Mutating a minibinder against Lasiodiplodia Mnn4

The target is protein MNN4 from the fungus Lasiodiplodia, and the sequence used may be a single domain of it.

Target sequence: MDGGTIAAAASTIHYALSAKGVEYGIVGGSAVSLLCAHYGLGQRSTNDIDLIIIPDREKNLDASTISKALYEEYPQYFTKIDQYGVQIPAVLIGGELGHAEVEIFDIDAWPHRRQYDLRDPDNDRVTLQVNQYPISVLSPRWIVREKILSQHQRQGAQKEKSDILDIKMLLPLLDDGALKFDTNERIEALNALLAKEPDLRGQLQEKIVCPAVFDAKVANPEI

The site spans helices, strands and loops, mixing nonpolar and aromatic side chains with charged ones. The binder is a 65-residue minibinder with three helices.

Starting binder: DEILKEVIAFVMEEAKTNPNKDELLAKAKKKLEEQAAKYDEEEDEMIQKAAFILGIYLDDLRAAQ

At the start, binder helix 1 rests on target Tyr84 and helix 2 on target Trp110, while helix 3 runs across the site from target Arg154 to Lys68. Nothing here has been made or assayed, so every structure and outcome is a prediction. Mutations always refer to the binder, and each candidate is built on the running best and compared with it.

1. D60A replaces a helix 3 aspartate that forms a salt bridge with target Lys68. The candidate underperforms in silico by a wide margin. No reliable binding mode emerges, so there are no new contacts to read. Alanine cannot pair with lysine, which suggests that this charge pair helps hold the end of the helix in place.

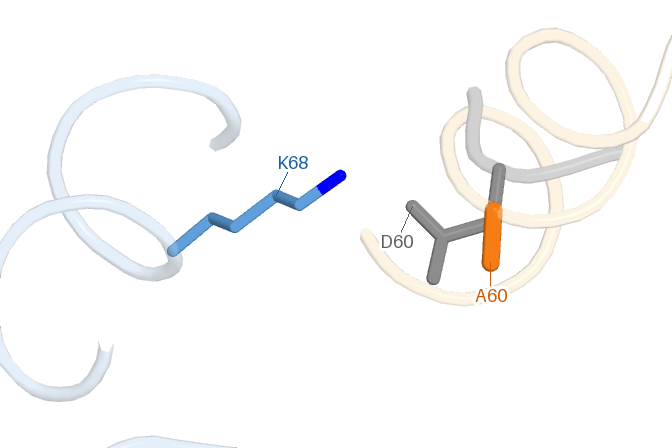
D60A beside target Lys68, with the old side chain in gray, the new one in orange and target residues in blue. Here and below, any dashes link polar atoms that lie close in one sampled model; the text goes by what most predictions agree on, which may be fewer bonds.

2. D59Y and D60Y change neighbors in helix 3. Asp59 hydrogen-bonds to target Ser64 while sitting near the like charge of target Asp62, and Asp60 pairs with target Lys68. The pair comes out far behind in the prediction, and the binder's placement is uncertain. Any relief of repulsion at position 59 is apparently outweighed, perhaps by the lost salt bridge or the bulk of two rings.

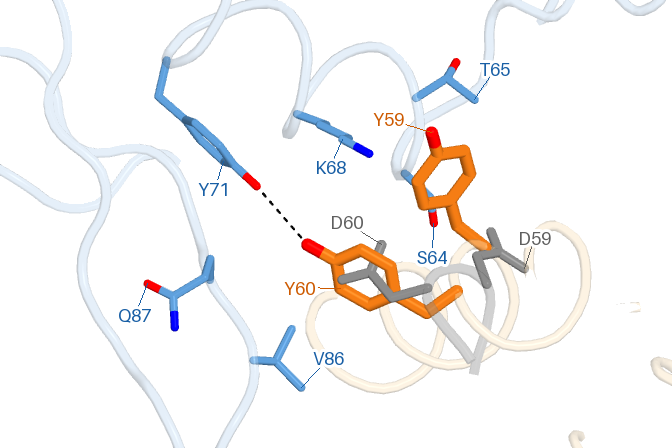
D59Y and D60Y with target Ser64, Thr65, Lys68, Tyr71, Val86 and Gln87.

3. K5F alters a helix 1 lysine that lies against target Tyr84. It is predicted to weaken binding. The complex cannot be modelled with confidence, so the cause is unclear, but an aromatic neighbor is evidently not reason enough to add a ring.

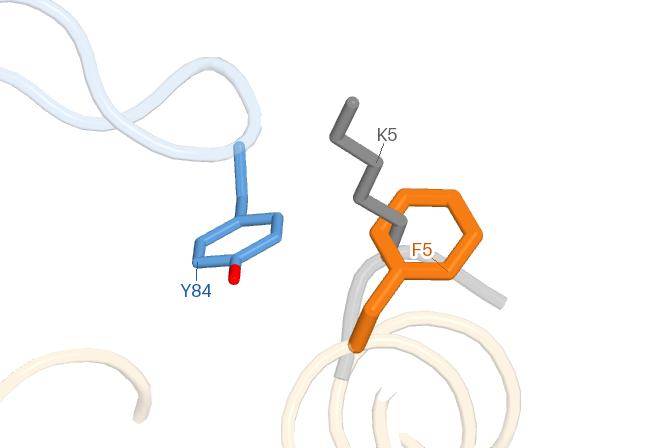
K5F next to target Tyr84.

4. Y57L exchanges a helix 3 tyrosine that rests on target Val86. This candidate outperforms the starting design in silico and becomes the running best. Leu57 keeps the Val86 contact, and a compact aliphatic side chain may fit the valine better than a long phenol does. Elsewhere, binder Met12, Leu32 and Glu43 reach target Gly85, Trp110 and Arg154, respectively. Binder Leu25 leaves target Trp110, and binder Lys49 loses its bonds to target Gln83 and Glu101.

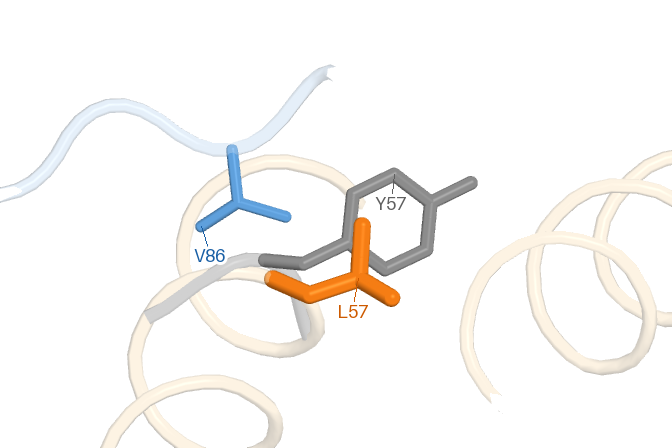
Y57L next to target Val86.

5. K21R changes a helix 2 lysine with no steady target contact, and F52Y changes a helix 3 phenylalanine nestled among target Ser67, Ile88, Pro89, Glu103 and Ile104. Together they are predicted to destabilize the complex greatly. Arg21 finds no lasting partner. Tyr52 hydrogen-bonds to target Ser67 and the Val102 backbone and touches Phe105, but leaves Pro89. Those bonds may not repay the cost of taking a hydroxyl out of water, although the two mutations cannot be separated here.

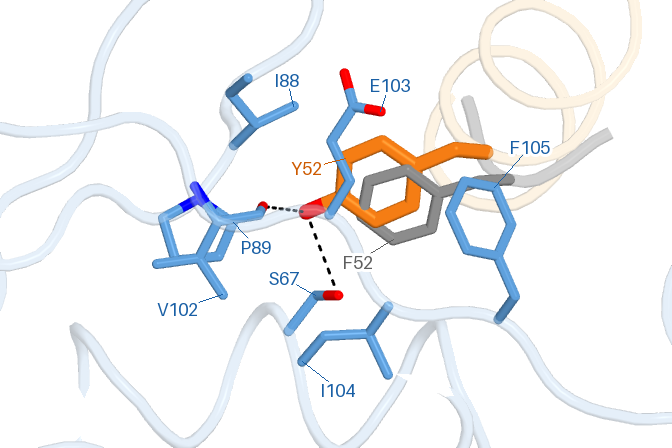
F52Y among target Ser67, Ile88, Pro89, Val102, Glu103, Ile104 and Phe105.

6. K29I replaces a helix 2 lysine lying on target Trp110, and Q48R replaces a helix 3 glutamine touching target Phe105, Pro111 and Tyr116. The candidate comes out far ahead in the prediction, and both mutations join Y57L in the running best. Ile29 keeps the Trp110 contact with a wholly nonpolar side chain. Arg48 lies against target Phe105, Trp110 and Tyr116, hydrogen-bonds to Tyr116 and forms a salt bridge with Glu146. Arginine plausibly suits an aromatic pocket with an acid within reach, but the credit belongs to the pair. Binder Asp1 also gains a hydrogen bond to target Tyr84, and binder Lys21 a salt bridge with target Asp62.

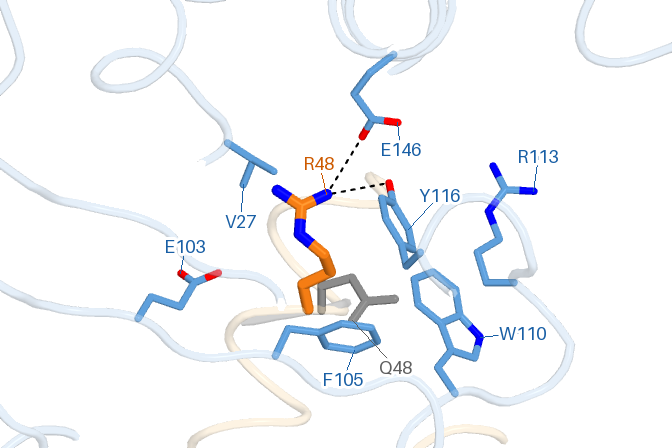
Q48R with target Val27, Glu103, Phe105, Trp110, Arg113, Tyr116 and Glu146.

7. R48M removes that arginine, which touches three target aromatics and bonds to Tyr116 and Glu146. The prediction puts it behind the running best. Met48 keeps all three aromatic contacts and adds target Ile52, but makes neither the hydrogen bond nor the salt bridge. As the only mutation, it suggests that arginine's charged tip contributes something that packing alone does not.

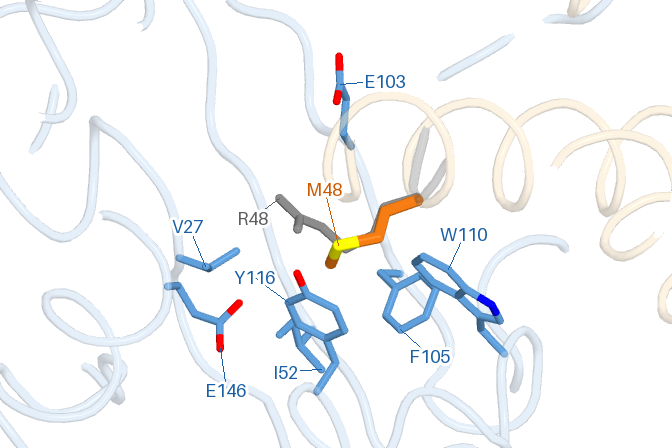
R48M with target Val27, Ile52, Glu103, Phe105, Trp110, Tyr116 and Glu146.

8. L4I changes a helix 1 leucine on target Tyr84, and F52Y changes the ring that now contacts target Ala63, Ser67, Ile88, Pro89, Glu103 and Ile104. The combination is predicted to weaken binding. Ile4 stays on Tyr84, while Tyr52 again trades target Pro89 for hydrogen bonds to Ser67 and the Val102 backbone. Two losses with different partners cast suspicion on the hydroxyl without isolating it.

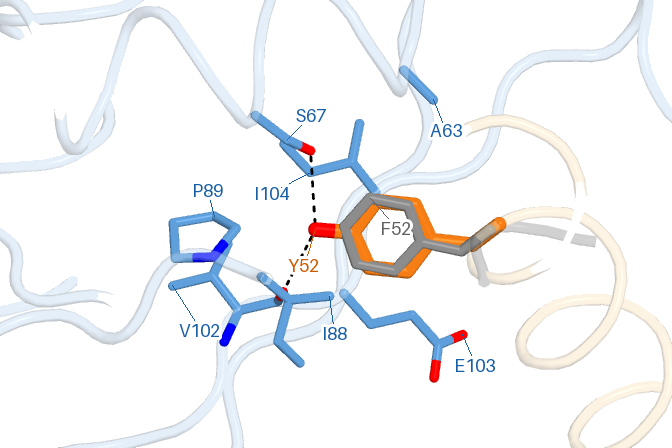
F52Y among target Ala63, Ser67, Ile88, Pro89, Val102, Glu103 and Ile104.

9. K21R replaces the lysine now paired with target Asp62, and I47M replaces a helix 3 isoleucine on target Trp110. This pair underperforms in silico. Arg21 only grazes target Asp62 and Ser64, so keeping the charge does not keep the salt bridge. Met47 stays on Trp110, though binder Asp44 loses touch with that ring. Either mutation could be responsible.

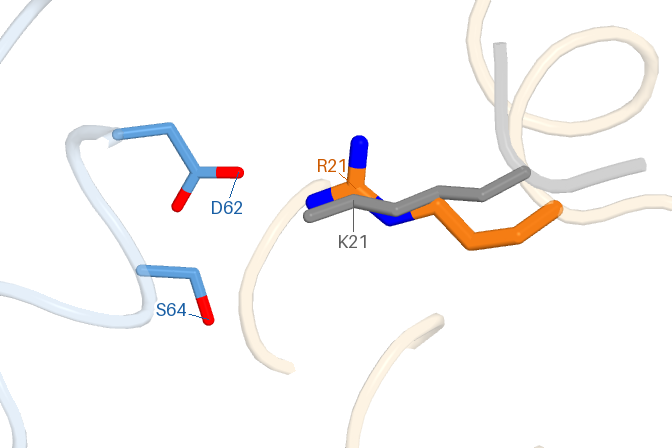
K21R near target Asp62 and Ser64.

10. I29Y swaps the isoleucine on target Trp110, and D59S swaps the aspartate that bonds to target Ser64 close to Asp62. Predicted binding weakens sharply. Tyr29 retains Trp110 and adds a hydrogen bond to the target Ala109 backbone, and Ser59 keeps the Ser64 bond without the repulsion. Both look reasonable locally, but binder Lys21 and Asp22 lose their salt bridges to target Asp62 and Arg57, and binder Leu25 leaves target Ala109. The larger ring may displace helix 2, though D59S could also contribute.

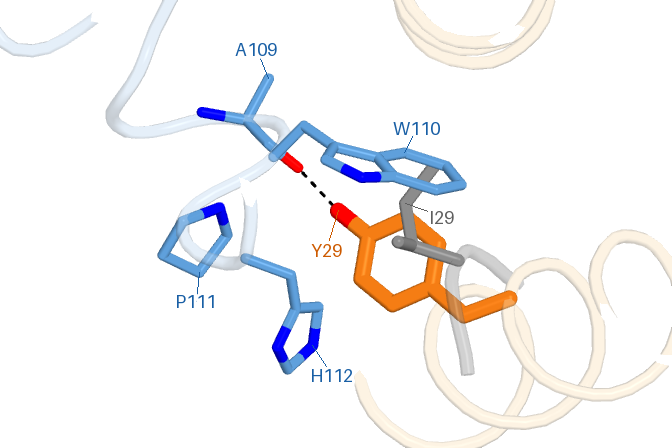
I29Y beside target Ala109, Trp110, Pro111 and His112.

11. L25R changes a helix 2 leucine on target Ala109, and D60Q changes the partner of target Lys68. The candidate falls far behind in the prediction. Arg25 still touches Ala109, while Gln60 rests on target Val86 with no salt bridge. The helix 2 salt bridges to target Asp62 and Arg57 also disappear. Losing the acid at position 60 is a likely factor, consistent with D60A, but L25R may share the blame.

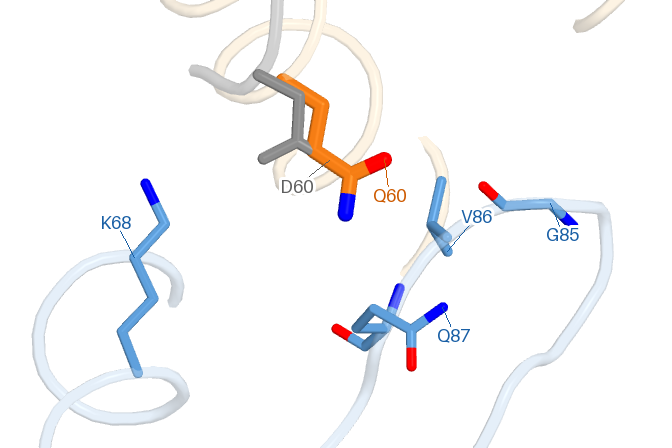
D60Q with target Lys68, Gly85, Val86 and Gln87.

12. D44H replaces a well-connected aspartate at the start of helix 3. It forms a salt bridge with target Arg113, hydrogen-bonds to Gln115, Tyr116 and Gln153 and touches Trp110, although the target acids Glu146 and Glu185 are close. The mutation is predicted to destabilize the complex severely. His44 manages only a contact with target Ser150 and a hydrogen bond to Gln153, and binder Glu43 loses its packing on target Gln153 and Arg154. A bulkier, mostly neutral ring probably cannot sustain a network organized around a small carboxylate.

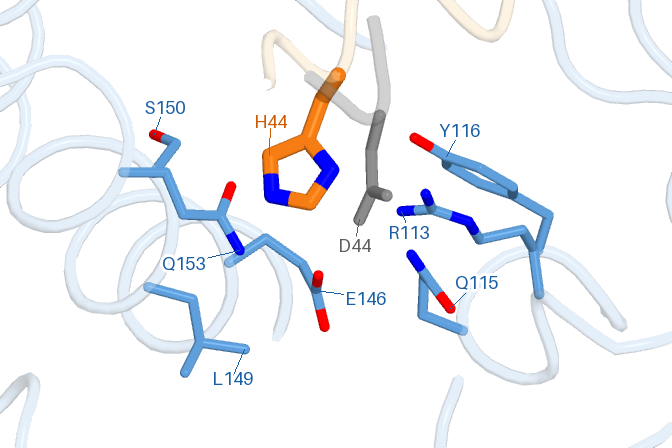
D44H with target Arg113, Gln115, Tyr116, Glu146, Leu149, Ser150 and Gln153.

13. E43D shortens a loop glutamate that touches target Gln153 and pairs with Arg154, and R48M removes the arginine bonded to target Tyr116 and Glu146. In silico, the candidate underperforms. Asp43 hardly reaches either partner, presumably because it is one carbon shorter, and Met48 again packs without polar bonds. R48M loses on its own, so any added cost of E43D is uncertain.

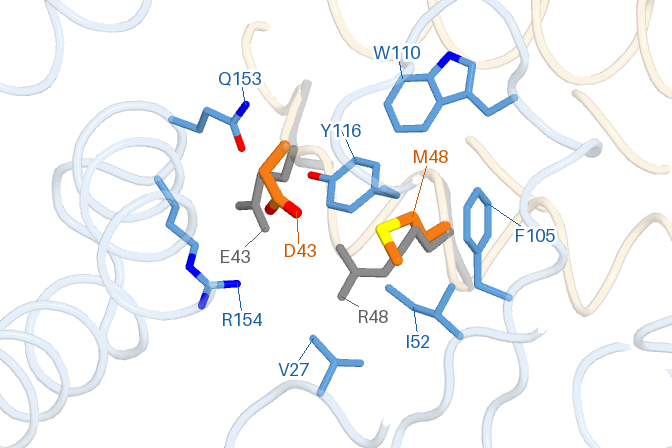
R48M and E43D with target Phe105, Trp110, Tyr116, Gln153 and Arg154.

14. L4I and I47M change the residues lying on target Tyr84 and Trp110, respectively. The result comes out far behind in the prediction. Both new side chains keep their partners, which does little to explain so large a loss. There may be an indirect effect, since binder Asp44 loses its contacts with target Trp110 and Gln115, and binder Glu43 leaves target Gln153.

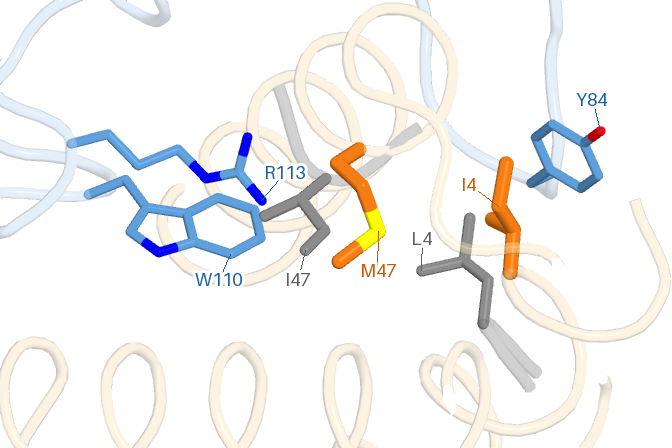
I47M and L4I with target Tyr84, Trp110 and Arg113.

15. E45D shortens a helix 3 glutamate that pairs with target Arg154 near Asp50, and L57D replaces the leucine on target Val86. The candidate underperforms heavily in silico, with no dependable model of the complex. A carboxylate against valine is a plausible cause, though the shorter acid at position 45 might also fail to reach its partner.

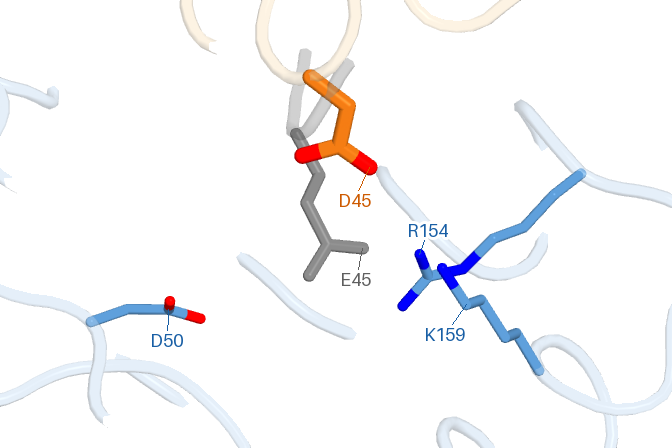
E45D, laid onto the earlier design's pose, with target Asp50, Arg154 and Lys159.

16. K49Y replaces a helix 3 lysine that bonds to target Gln83, pairs with Glu101 and touches Glu103, while L57K replaces the leucine on target Val86. Binding is predicted to weaken greatly. Tyr49 rests on target Tyr84 and Glu103 without the polar bonds, and Lys57 still touches Val86. The pair removes a positive charge from an acidic patch and puts one on a nonpolar patch, and either mismatch could be costly.

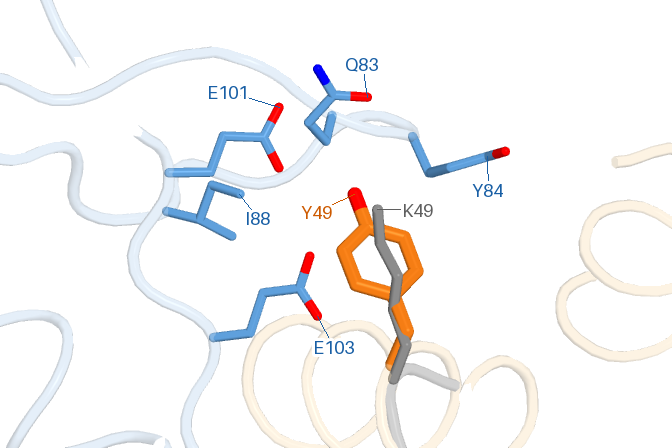
K49Y with target Gln83, Tyr84, Ile88, Glu101 and Glu103.

17. I8N changes a helix 1 isoleucine on target Tyr84, and D44S changes the aspartate bonded to target Arg113, Gln115, Tyr116 and Gln153. The prediction places this candidate far behind and gives no trustworthy arrangement of the two chains. Serine cannot form the salt bridge, and asparagine is a polar substitute for nonpolar packing, so both may contribute.

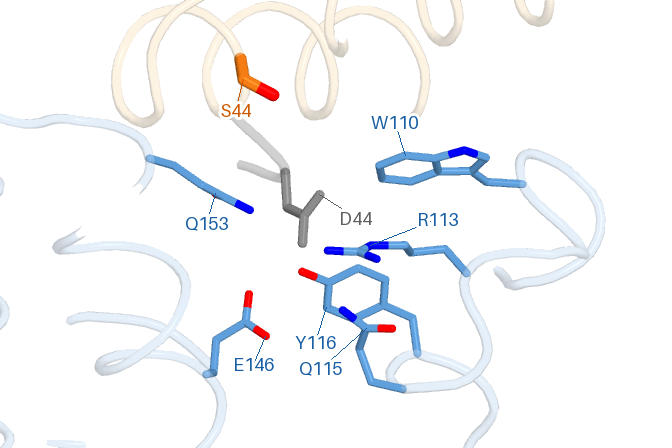
D44S, laid onto the earlier design's pose, with target Trp110, Arg113, Gln115, Tyr116, Glu146 and Gln153.

The overall best is candidate 6, carrying K29I, Q48R and Y57L. It far outperforms the starting design in silico, and its interface is predicted with confidence.

Final binder: DEILKEVIAFVMEEAKTNPNKDELLAKAIKKLEEQAAKYDEEEDEMIRKAAFILGILLDDLRAAQ

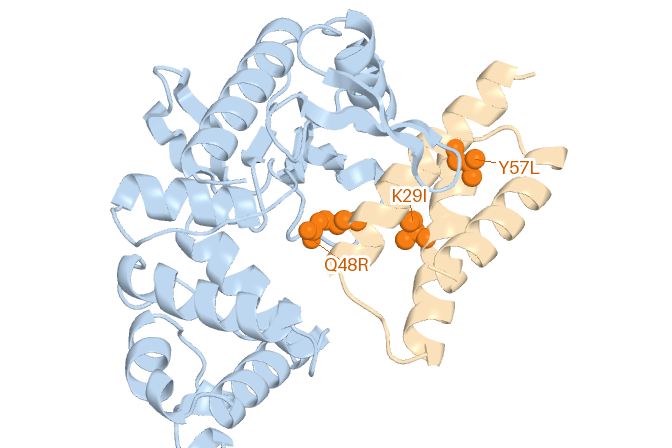
The whole final complex, with the target in pale blue, the binder in pale orange and the side chains that differ from the start as orange spheres.

The predictions favor a binder whose helix 3 carries the interface through well-placed charges and close nonpolar packing. Single mutations give the clearest support for aspartate at position 44 facing target Arg113, arginine at 48 reaching target Glu146 past the aromatics, aspartate at 60 facing target Lys68, and leucine at 57 on target Val86.

With less certainty, because the evidence comes from paired mutations, they favor binder Phe52 in the pocket by target Ile88 and Pro89, binder Ile29 and Ile47 on target Trp110, and binder Leu4 and Ile8 on target Tyr84. The same goes for lysines at 21 and 49 facing target acids and full-length glutamates at 43 and 45 facing target Arg154.

The predictions argue against neutralizing positions 44, 48 or 60, putting a charge against target Val86, or placing phenylalanine at position 5. Tyrosine at 29 or 52 appears only in losing candidates despite its extra hydrogen bonds, so a new contact is best judged alongside the contacts lost with it.